Engineer: This site on an HTH arsR-type domain-containing protein mixes exposed hydrophobic side chains with charges and backbone groups, so an antibody Fv has to cover greasy patches without leaving polar atoms stranded.

The target sequence is: MLEALFGNSTIEKILFTLLVYGEGYALGIAKTFNAPVNRIQQQLRRLENGGIVASRLIGKVRIYSLNPRYPFLKELQAFLTKAYEFIPEKEKEAYYRKRTRPRRAGKPL

The starting Fv is: VH: EVKLLESGGGLVKPGGSLKLSCTASGITIDNLIMSWVRQIPEKRLEWVASILFEAAIAYPDSVAGRFTISRDNVRNILYLQMSSLRSEDTALYYCARLSSKDYWGQGTLVTVSS VL: DIVMTQAAFSNPVTLGTSASISCRSTKSLLTESDINSLYWYLQKPGQSPQLLIYQGSNRASGVPNRFSSSGSGTDFTLRISRVEAEDVGVYYCAQSYDISYTFGGGTKLEIK

Modelled complex:
């Protein structure tokens, strides 16, 4: 969807993951997309070097999020939110949503 | 739509044990940091456990050695095994996702009383 | 260990005016990335807590811009402009280290 803008589809997958879940780590993202973890790490480092994502170390695991100091954070989030609406429903279910048994209805979040 | 639903609370004697469950839906928890937070009625919030995976687990000193956080990634359930319970463990226990996009359950009440 | 300190009550405010809630930590929350690991939560009466501010000054999704947080290091202030009736509740600051959290004691917002 956004590959032409970002230069590759891995960046798109990372940014949507961080939008939807708030944070992520390289191995978890790699498992979600069946991608080489080295490819995910490379793109996360590129995004961090550009100031778009930030990270912190938790034990031996580096956790990434959209950078709260990124000057265009709100604009980026708005753009990604709009673009997310056009992701096919099956793709959202596969990568960005819980595959779950039907739940009890009724409590707003 | 994300929902977290706690269960397994109740009345238990000091020294006893209890296992809390949190069923998650609308979100897959296996790659997320998940937490338990408790609240003594009309008092402050107290974080009591977090897990990312088996090698990234944390507890405060107040519960370390007595509480164990775990999860079942197949059933998408977060657990808190509580042992050697004391009266000061009486609280409402929340299952929570504590990130820039937070989610909380409604809590399950644990009462430790003789 | 880090202690997060808040007053138990705010100064009472009139609807439509501003309120400020202070939070102090015993240790600097400023990370090596120049991001404060500070969070603000609101717990409305009878509800679970909800995130207002994350990582220093960023508003969580759906939080109105009348909520803002300022400060760095050890001293932080949550400001609520144009206080509304639904803003009633207890406001908690928190810090996050690794995957652990420390909550302040909470500050109850009172409306005249």
């Amino acid at each position: 969807m956004l590959e032409a803008l970002f230069g590759n589809s891995t960046i798109e997958k990372i940014l949507f993951t961080l939008l939807v879940y708030g944070e992520g780590y390289a191995l978890g993202i790699a498992k979600t997309f069946n991608a080489p973890v080295n490819r995910i790490q490379q793109q996360l480092r590129r995004l961090e070097n550009g100031g778009i994502v930030a990270s912190r170390l938790i034990g031996k695991v580096r956790i990434y999020s959209l950078n709260p100091r990124y000057p265009f954070l709100k604009e980026l989030q708005a753009f990604l939110t709009k673009a997310y609406e056009f992701i096919p429903e099956k793709e959202k279910e596969a990568y960005y949503r819980k595959r779950t048994r039907p739940r009890r209805a009724g409590k707003p979040l | 739509e994300v929902k977290l639903l706690e269960s397994g609370g109740g009345l238990v004697k000091p020294g006893g044990s209890l296992k809390l469950s949190c069923t998650a839906s609308g979100i897959t928890i296996d790659n997320l940091i998940m937490s338990w937070v408790r609240q003594i009625p009309e008092k402050r919030l107290e974080w009591v456990a977090s897990i990312l995976f088996e090698a990234a687990i944390a507890y405060p000193d107040s519960v370390a050695g007595r509480f164990t956080i775990s999860r079942d990634n197949v059933r998408n359930i977060l657990y808190l095994q509580m042992s050697s319970l004391r009266s000061e463990d009486t609280a409402l226990y929340y299952c929570a996702r504590l990130s820039s996009k937070d989610y909380w359950g409604q809590g399950t009440l644990v009462t430790v009383s003789s | 260990d880090i202690v997060m300190t808040q007053a138990a009550f705010s100064n009472p405010v009139t609807l439509g005016t501003s309120a400020s809630i202070s939070c102090r930590s015993t240790k600097s929350l400023l990370t090596e990335s120049d991001i404060n690991s500070l969070y603000w939560y609101l717990q409305k009466p009878g509800q679970s807590p909800q995130l207002l501010i994350y990582q220093g000054s960023n508003r969580a999704s759906g939080v109105p811009n009348r909520f803002s947080s300022s400060g760095s290091g050890t001293d932080f202030t949550l400001r609520i402009s144009r206080v509304e009736a639904e803003d009633v509740g207890v406001y908690y600051c928190a810090q996050s280290y690794d995957i652990s959290y420390t909550f302040g004691g909470g500050t109850k917002l009172e409306i005249k």

Where do they meet?

Analyst: All structures and binding effects here come from computation rather than measurement. Binder residues carry HC or LC for heavy or light chain, numbered sequentially along each. The HC loops lie against target Y21, E23, Y25, V61 and I63, while the LC loops reach target R56, I58, P68 and R69. Each candidate is compared with the baseline, the best design so far.

Engineer: What does LC D98I do in CDR-L3?

Analyst: It is predicted to bind far worse. The aspartate residue rests on target I58 and hydrogen-bonds to the target G59 backbone, while its own backbone bonds to target R56. The mutant cannot be placed reliably. A branched hydrophobe may suit this partly polar spot poorly.

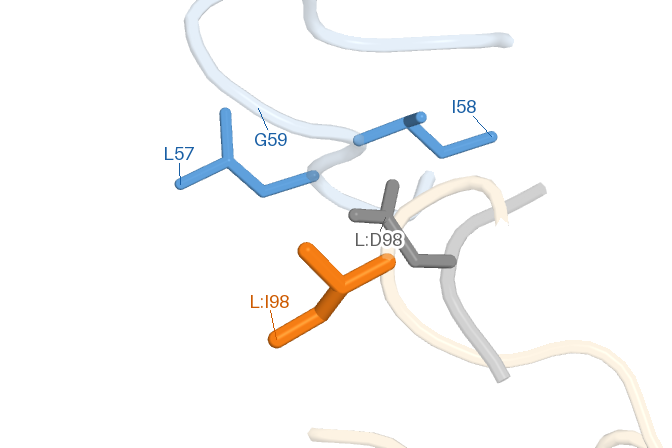
LC D98I beside target I58 and G59, with the old side chain gray, the new one orange and target residues blue. Each close-up shows one of several predicted models, with close polar atoms joined by dashes; some don't hold up in repeat predictions, and the text doesn't count them.

Engineer: And LC N58R in CDR-L2?

Analyst: That scores below the baseline. Asparagine sits against target P68, and the arginine version has no dependable pose. A long cation may be unwelcome near target R69.

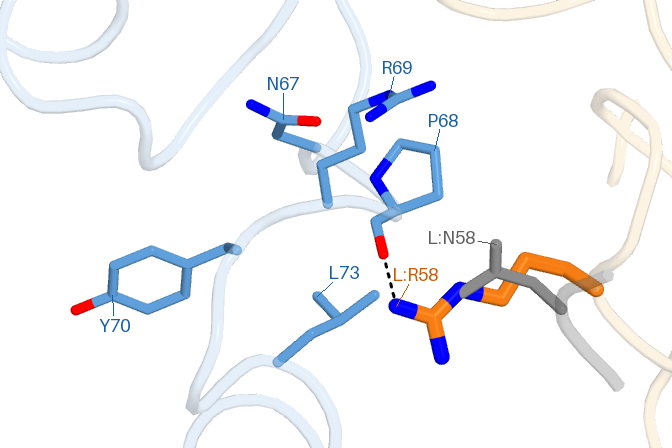
LC N58R near target N67, P68 and R69.

Engineer: How about HC F53L in CDR-H2?

Analyst: Predicted binding is about the same, so phenylalanine stays. Packing shifts from target V61 to Y25, while HC S99 and HC S100 lose contact with target E23 and G22. The ring appears dispensable.

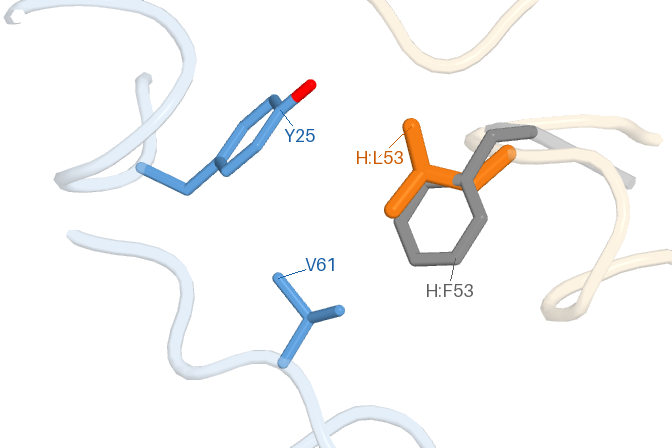
HC F53L with target Y25 and V61.

Engineer: Suppose HC L32A in CDR-H1 comes with LC D98S/I99F?

Analyst: The combination is computed to be unfavorable. In the baseline, HC L32 covers target Y21, and both LC residues lean on target I58. Lost packing or added bulk could be responsible, but the new geometry is uncertain and no mutation is isolated.

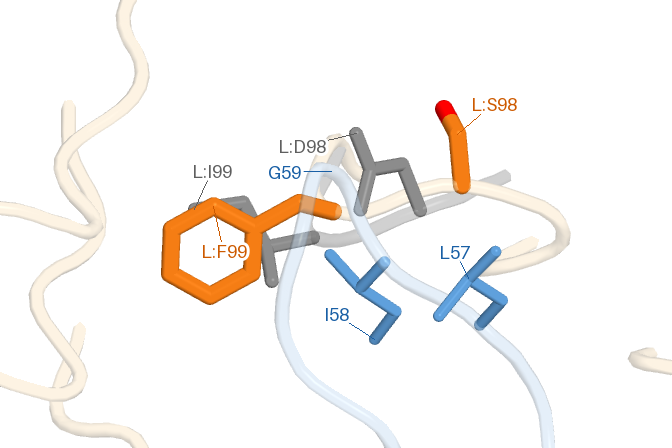
LC D98S/I99F beside target L57, I58 and G59.

Engineer: What about HC G26F in CDR-H1 with LC I99S?

Analyst: They score level with the baseline and are not kept. Glycine has no steady partner, whereas HC F26 lies against target R99 and forms a backbone-to-backbone hydrogen bond with target K98. Serine gives up most of the packing against target I58, so a gain and a loss may cancel.

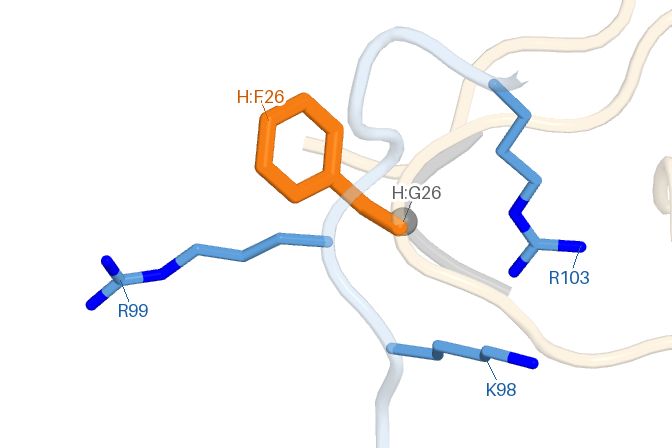
HC G26F near target K98, R99 and R103.

Engineer: How does LC D34L fare in CDR-L1?

Analyst: It is computed to be neutral, so the baseline holds. Leucine settles against target R69, which aspartate only grazes. HC N31 gains a hydrogen bond to the target G28 backbone, but HC S99 and HC S100 lose their contacts.

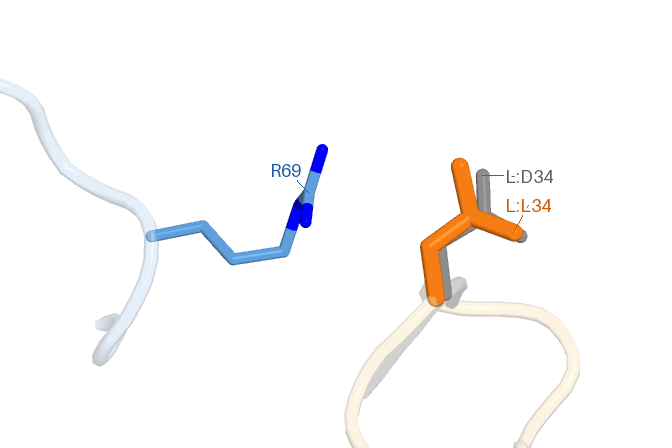
LC D34L next to target R69.

Engineer: What happens with LC D98S alone?

Analyst: Predicted binding hardly moves, and it is not adopted. Serine only brushes target R56 and I58, without the aspartate residue's hydrogen bonds, and some HC contacts rearrange. Those bonds therefore seem optional, and isoleucine's penalty more likely reflects shape or hydrophobicity. Serine alone also fails to explain the earlier triple mutant.

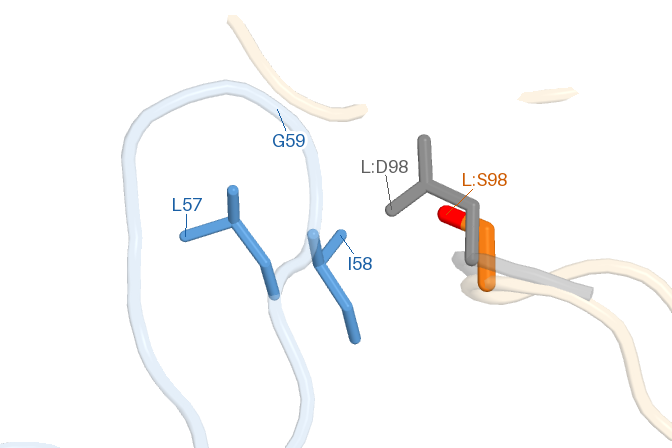
LC D98S beside target L57, I58 and G59.

Engineer: Take HC L52K in CDR-H2 with LC I35Y in CDR-L1.

Analyst: This candidate scores far below the baseline, with no trustworthy pose. HC L52 normally nestles against target Y25 and V61, and LC I35 against target P68 and R69. Charge on a hydrophobic patch and an oversized ring are both plausible causes.

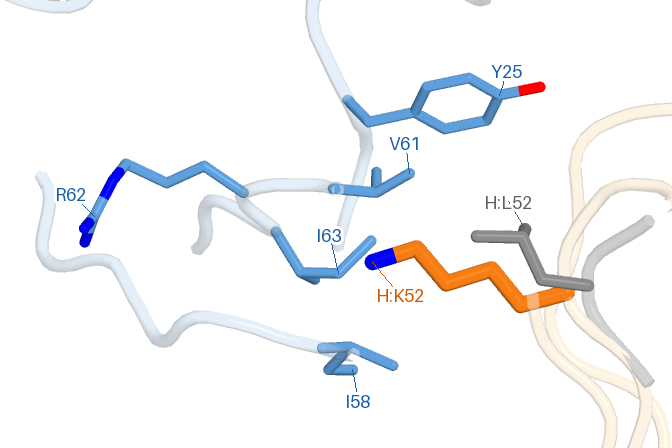
HC L52K laid onto the earlier design's pose, near target Y25, V61 and I63.

Engineer: And HC T28V in CDR-H1?

Analyst: No real change is predicted, and threonine stays. Its packing against target K98 gives way to glancing contacts with target Y21, R97 and R99, and HC S99 and HC S100 again disengage. The hydroxyl seems to contribute little.

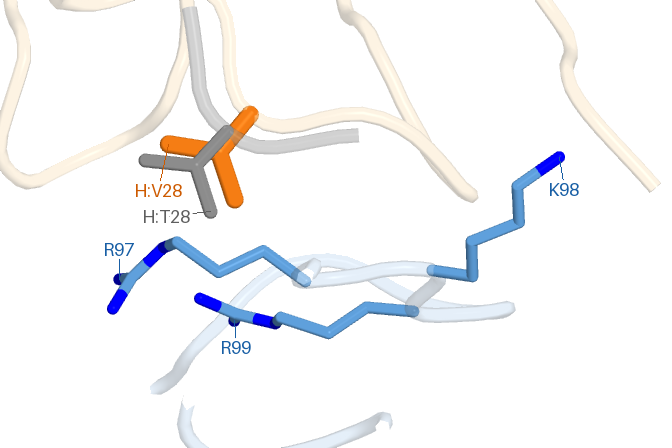
HC T28V with target R97, K98 and R99.

Engineer: What of HC L52V/S99T, spanning CDR-H2 and CDR-H3?

Analyst: The pair is predicted to diminish binding. The original leucine meets target Y25 and V61, and the serine meets target E23. The new contacts are unresolved. Valine may fall short of its patch, or threonine may crowd its neighbors.

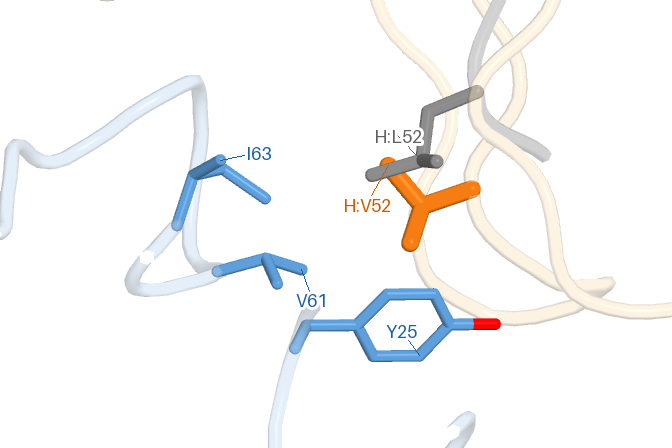
HC L52V near target Y25, V61 and I63.

Engineer: What does LC S96L do in CDR-L3?

Analyst: It is predicted to bind better and becomes the baseline. Both residues merely skim target R56, so local contacts do not explain the gain. Elsewhere, LC E32 gains a salt bridge with target R62, LC Q55 a hydrogen bond to target S65, and HC N31 one to the target G28 backbone. Leucine may act indirectly, by adjusting how the loops sit.

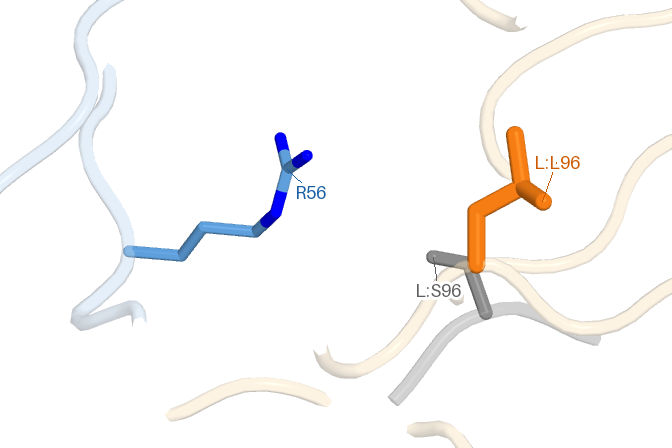
LC S96L beside target R56.

Engineer: How about HC K101R in CDR-H3 with LC S33E/I35V in CDR-L1?

Analyst: Together they are computed to be strongly unfavorable. In the baseline, HC K101 grazes target L19, V20 and G22, LC S33 hydrogen-bonds to the target S55 backbone, and LC I35 touches target P68. The new glutamate might repel target E48, but without a reliable pose that is conjecture.

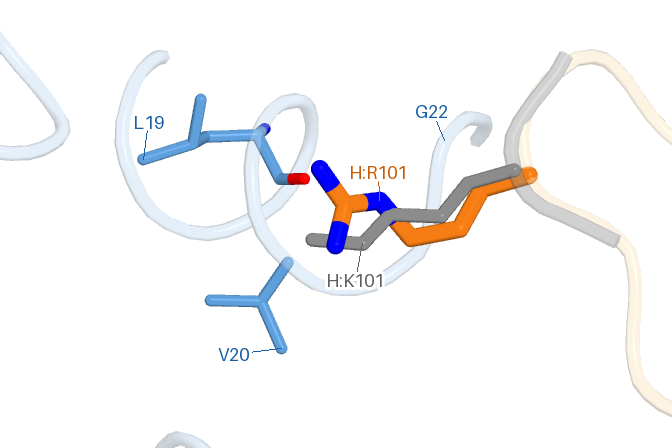
HC K101R near target L19, V20 and G22.

Engineer: And LC E32W, also in CDR-L1?

Analyst: That is predicted to bind much worse. It removes the salt bridge with target R62, and no convincing placement emerges for the mutant. The charge pair probably matters, although tryptophan's bulk could also hurt.

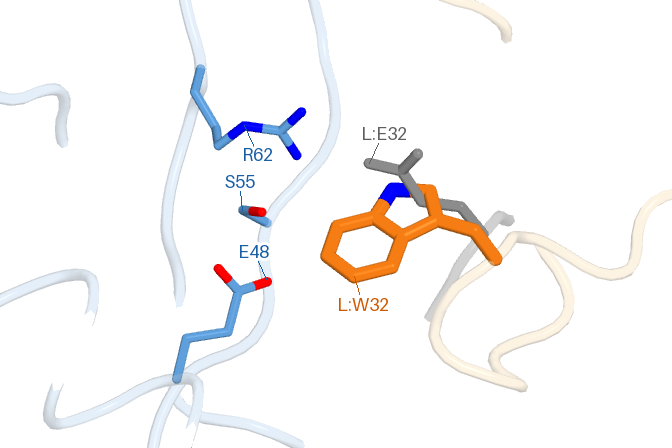
LC E32W with target E48, S55 and R62.

Engineer: What about LC S37Y in the same loop?

Analyst: It is predicted to boost binding and is carried forward. Serine has no stable contact, while tyrosine reaches target R56, and aromatic rings generally pack well against arginine. HC I33 also gains packing with target I63, and LC D34 with target R69.

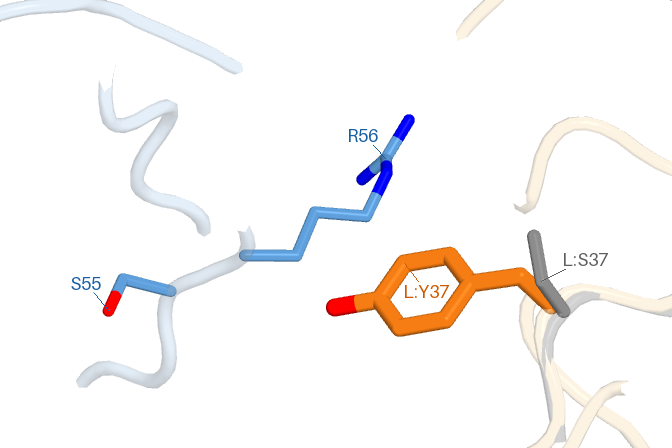
LC S37Y beside target S55 and R56.

Engineer: Suppose HC I27Y in CDR-H1 is paired with LC D98M?

Analyst: That scores far below the baseline. Beforehand, HC I27 rests on target Y21 and LC D98 only brushes target I58. Afterward, the pose is unclear. Methionine echoes the earlier hydrophobic replacement of LC D98, but tyrosine could equally be at fault.

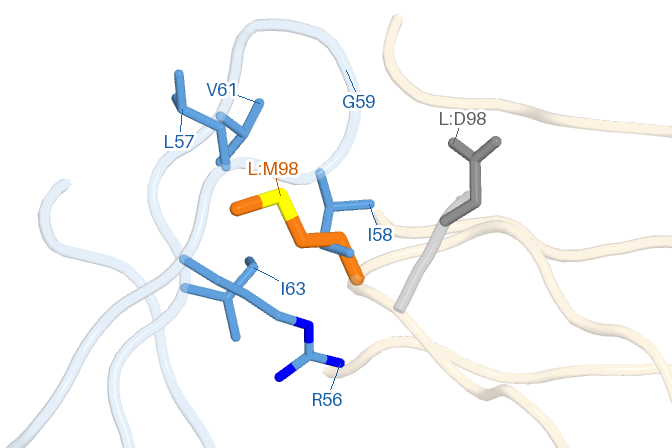
LC D98M laid onto the earlier design's pose, near target R56, I58 and G59.

Engineer: How does HC N31T fare in CDR-H1?

Analyst: It scores about even and is left out. Threonine still sits against target G28 but loses asparagine's hydrogen bonds to that residue's backbone and to target T32. Such bonds may add little because they replace bonds to water.

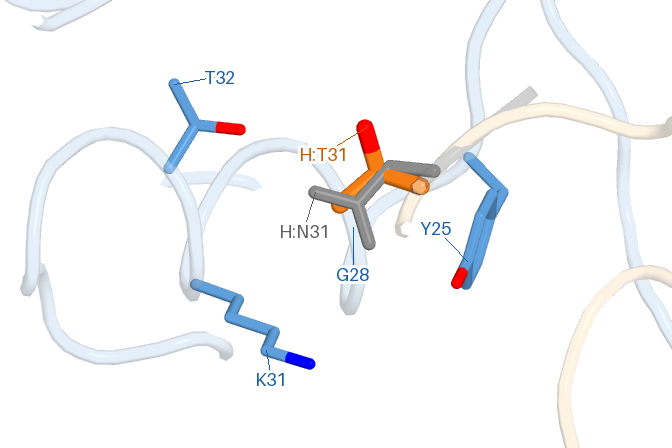
HC N31T near target Y25, G28 and T32.

Engineer: What does LC S33H/I35V give?

Analyst: It is computed to be favorable, and both mutations join the baseline. Serine by now only grazes target S55 and R69, whereas histidine hydrogen-bonds to target E48 and lies against it and target A54. Valine keeps target P68 but lets go of target R69. The contacts point toward histidine, though neither mutation is tested alone.

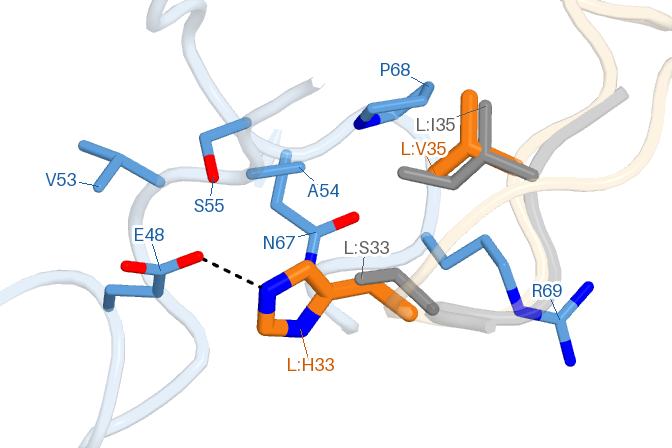
LC S33H/I35V with target E48, A54, P68 and R69.

Engineer: And HC A58Y/S100L, in CDR-H2 and CDR-H3, with LC I99T?

Analyst: This candidate scores above the baseline and is kept. HC L100 covers target G22 and E23, where serine only skimmed the glycine. HC Y58 lightly reaches target I58, G59 and K60, where alanine has no steady contact, and LC T99 preserves the packing against target I58. HC S99 gains a hydrogen bond to target E23, and LC D98 regains one to the target G59 backbone. Broader coverage may explain it, but the credit belongs to the set.

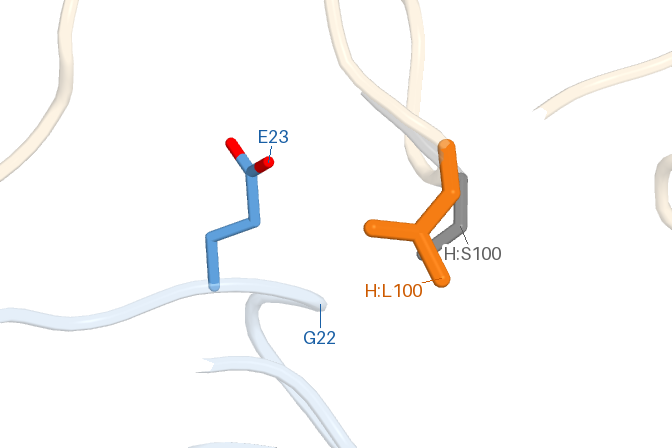
HC S100L beside target G22 and E23.

Engineer: Which design comes out best overall?

Analyst: That one, which is predicted to bind far better than the start and has a confidently modelled interface. It carries HC A58Y/S100L and LC S33H/I35V/S37Y/S96L/I99T.

Its sequence is: VH: EVKLLESGGGLVKPGGSLKLSCTASGITIDNLIMSWVRQIPEKRLEWVASILFEAAIYYPDSVAGRFTISRDNVRNILYLQMSSLRSEDTALYYCARLSLKDYWGQGTLVTVSS VL: DIVMTQAAFSNPVTLGTSASISCRSTKSLLTEHDVNYLYWYLQKPGQSPQLLIYQGSNRASGVPNRFSSSGSGTDFTLRISRVEAEDVGVYYCAQLYDTSYTFGGGTKLEIK

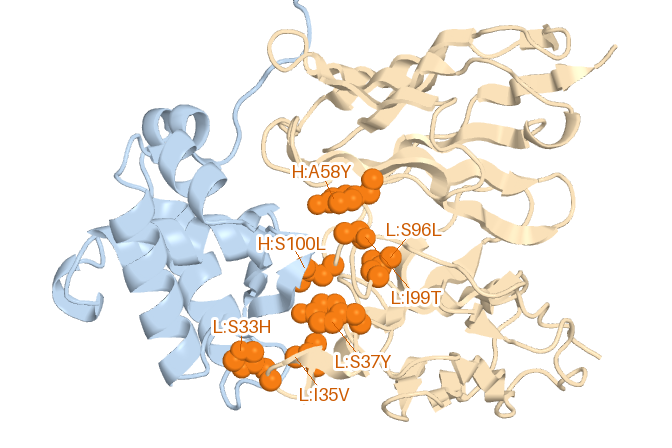
The final complex, with the target pale blue, the binder pale orange and side chains that differ from the start as orange spheres.

Engineer: So what does this target want from a binder?

Analyst: The predictions favor hydrophobic cover with well-placed polar partners. HC I27 and HC L32 cover target Y21, HC I33 meets target I63, and HC L52 and HC F53 cover target Y25 and V61, with leucine also tolerated at HC 53. They favor an acid at LC 32 for target R62, an aromatic ring at LC 37 for target R56, and leucine at LC 96, probably for indirect reasons. Histidine at LC 33 facing target E48, valine at LC 35 on target P68, and leucine at HC 100 over target G22 and E23 are supported only within combinations.

They disfavor isoleucine at LC 98, where small polar residues fit, as well as arginine at LC 58 and tryptophan at LC 32. Changing the aliphatic residues at HC 27, HC 32 or HC 52 also looks risky, although that evidence comes only from grouped mutations.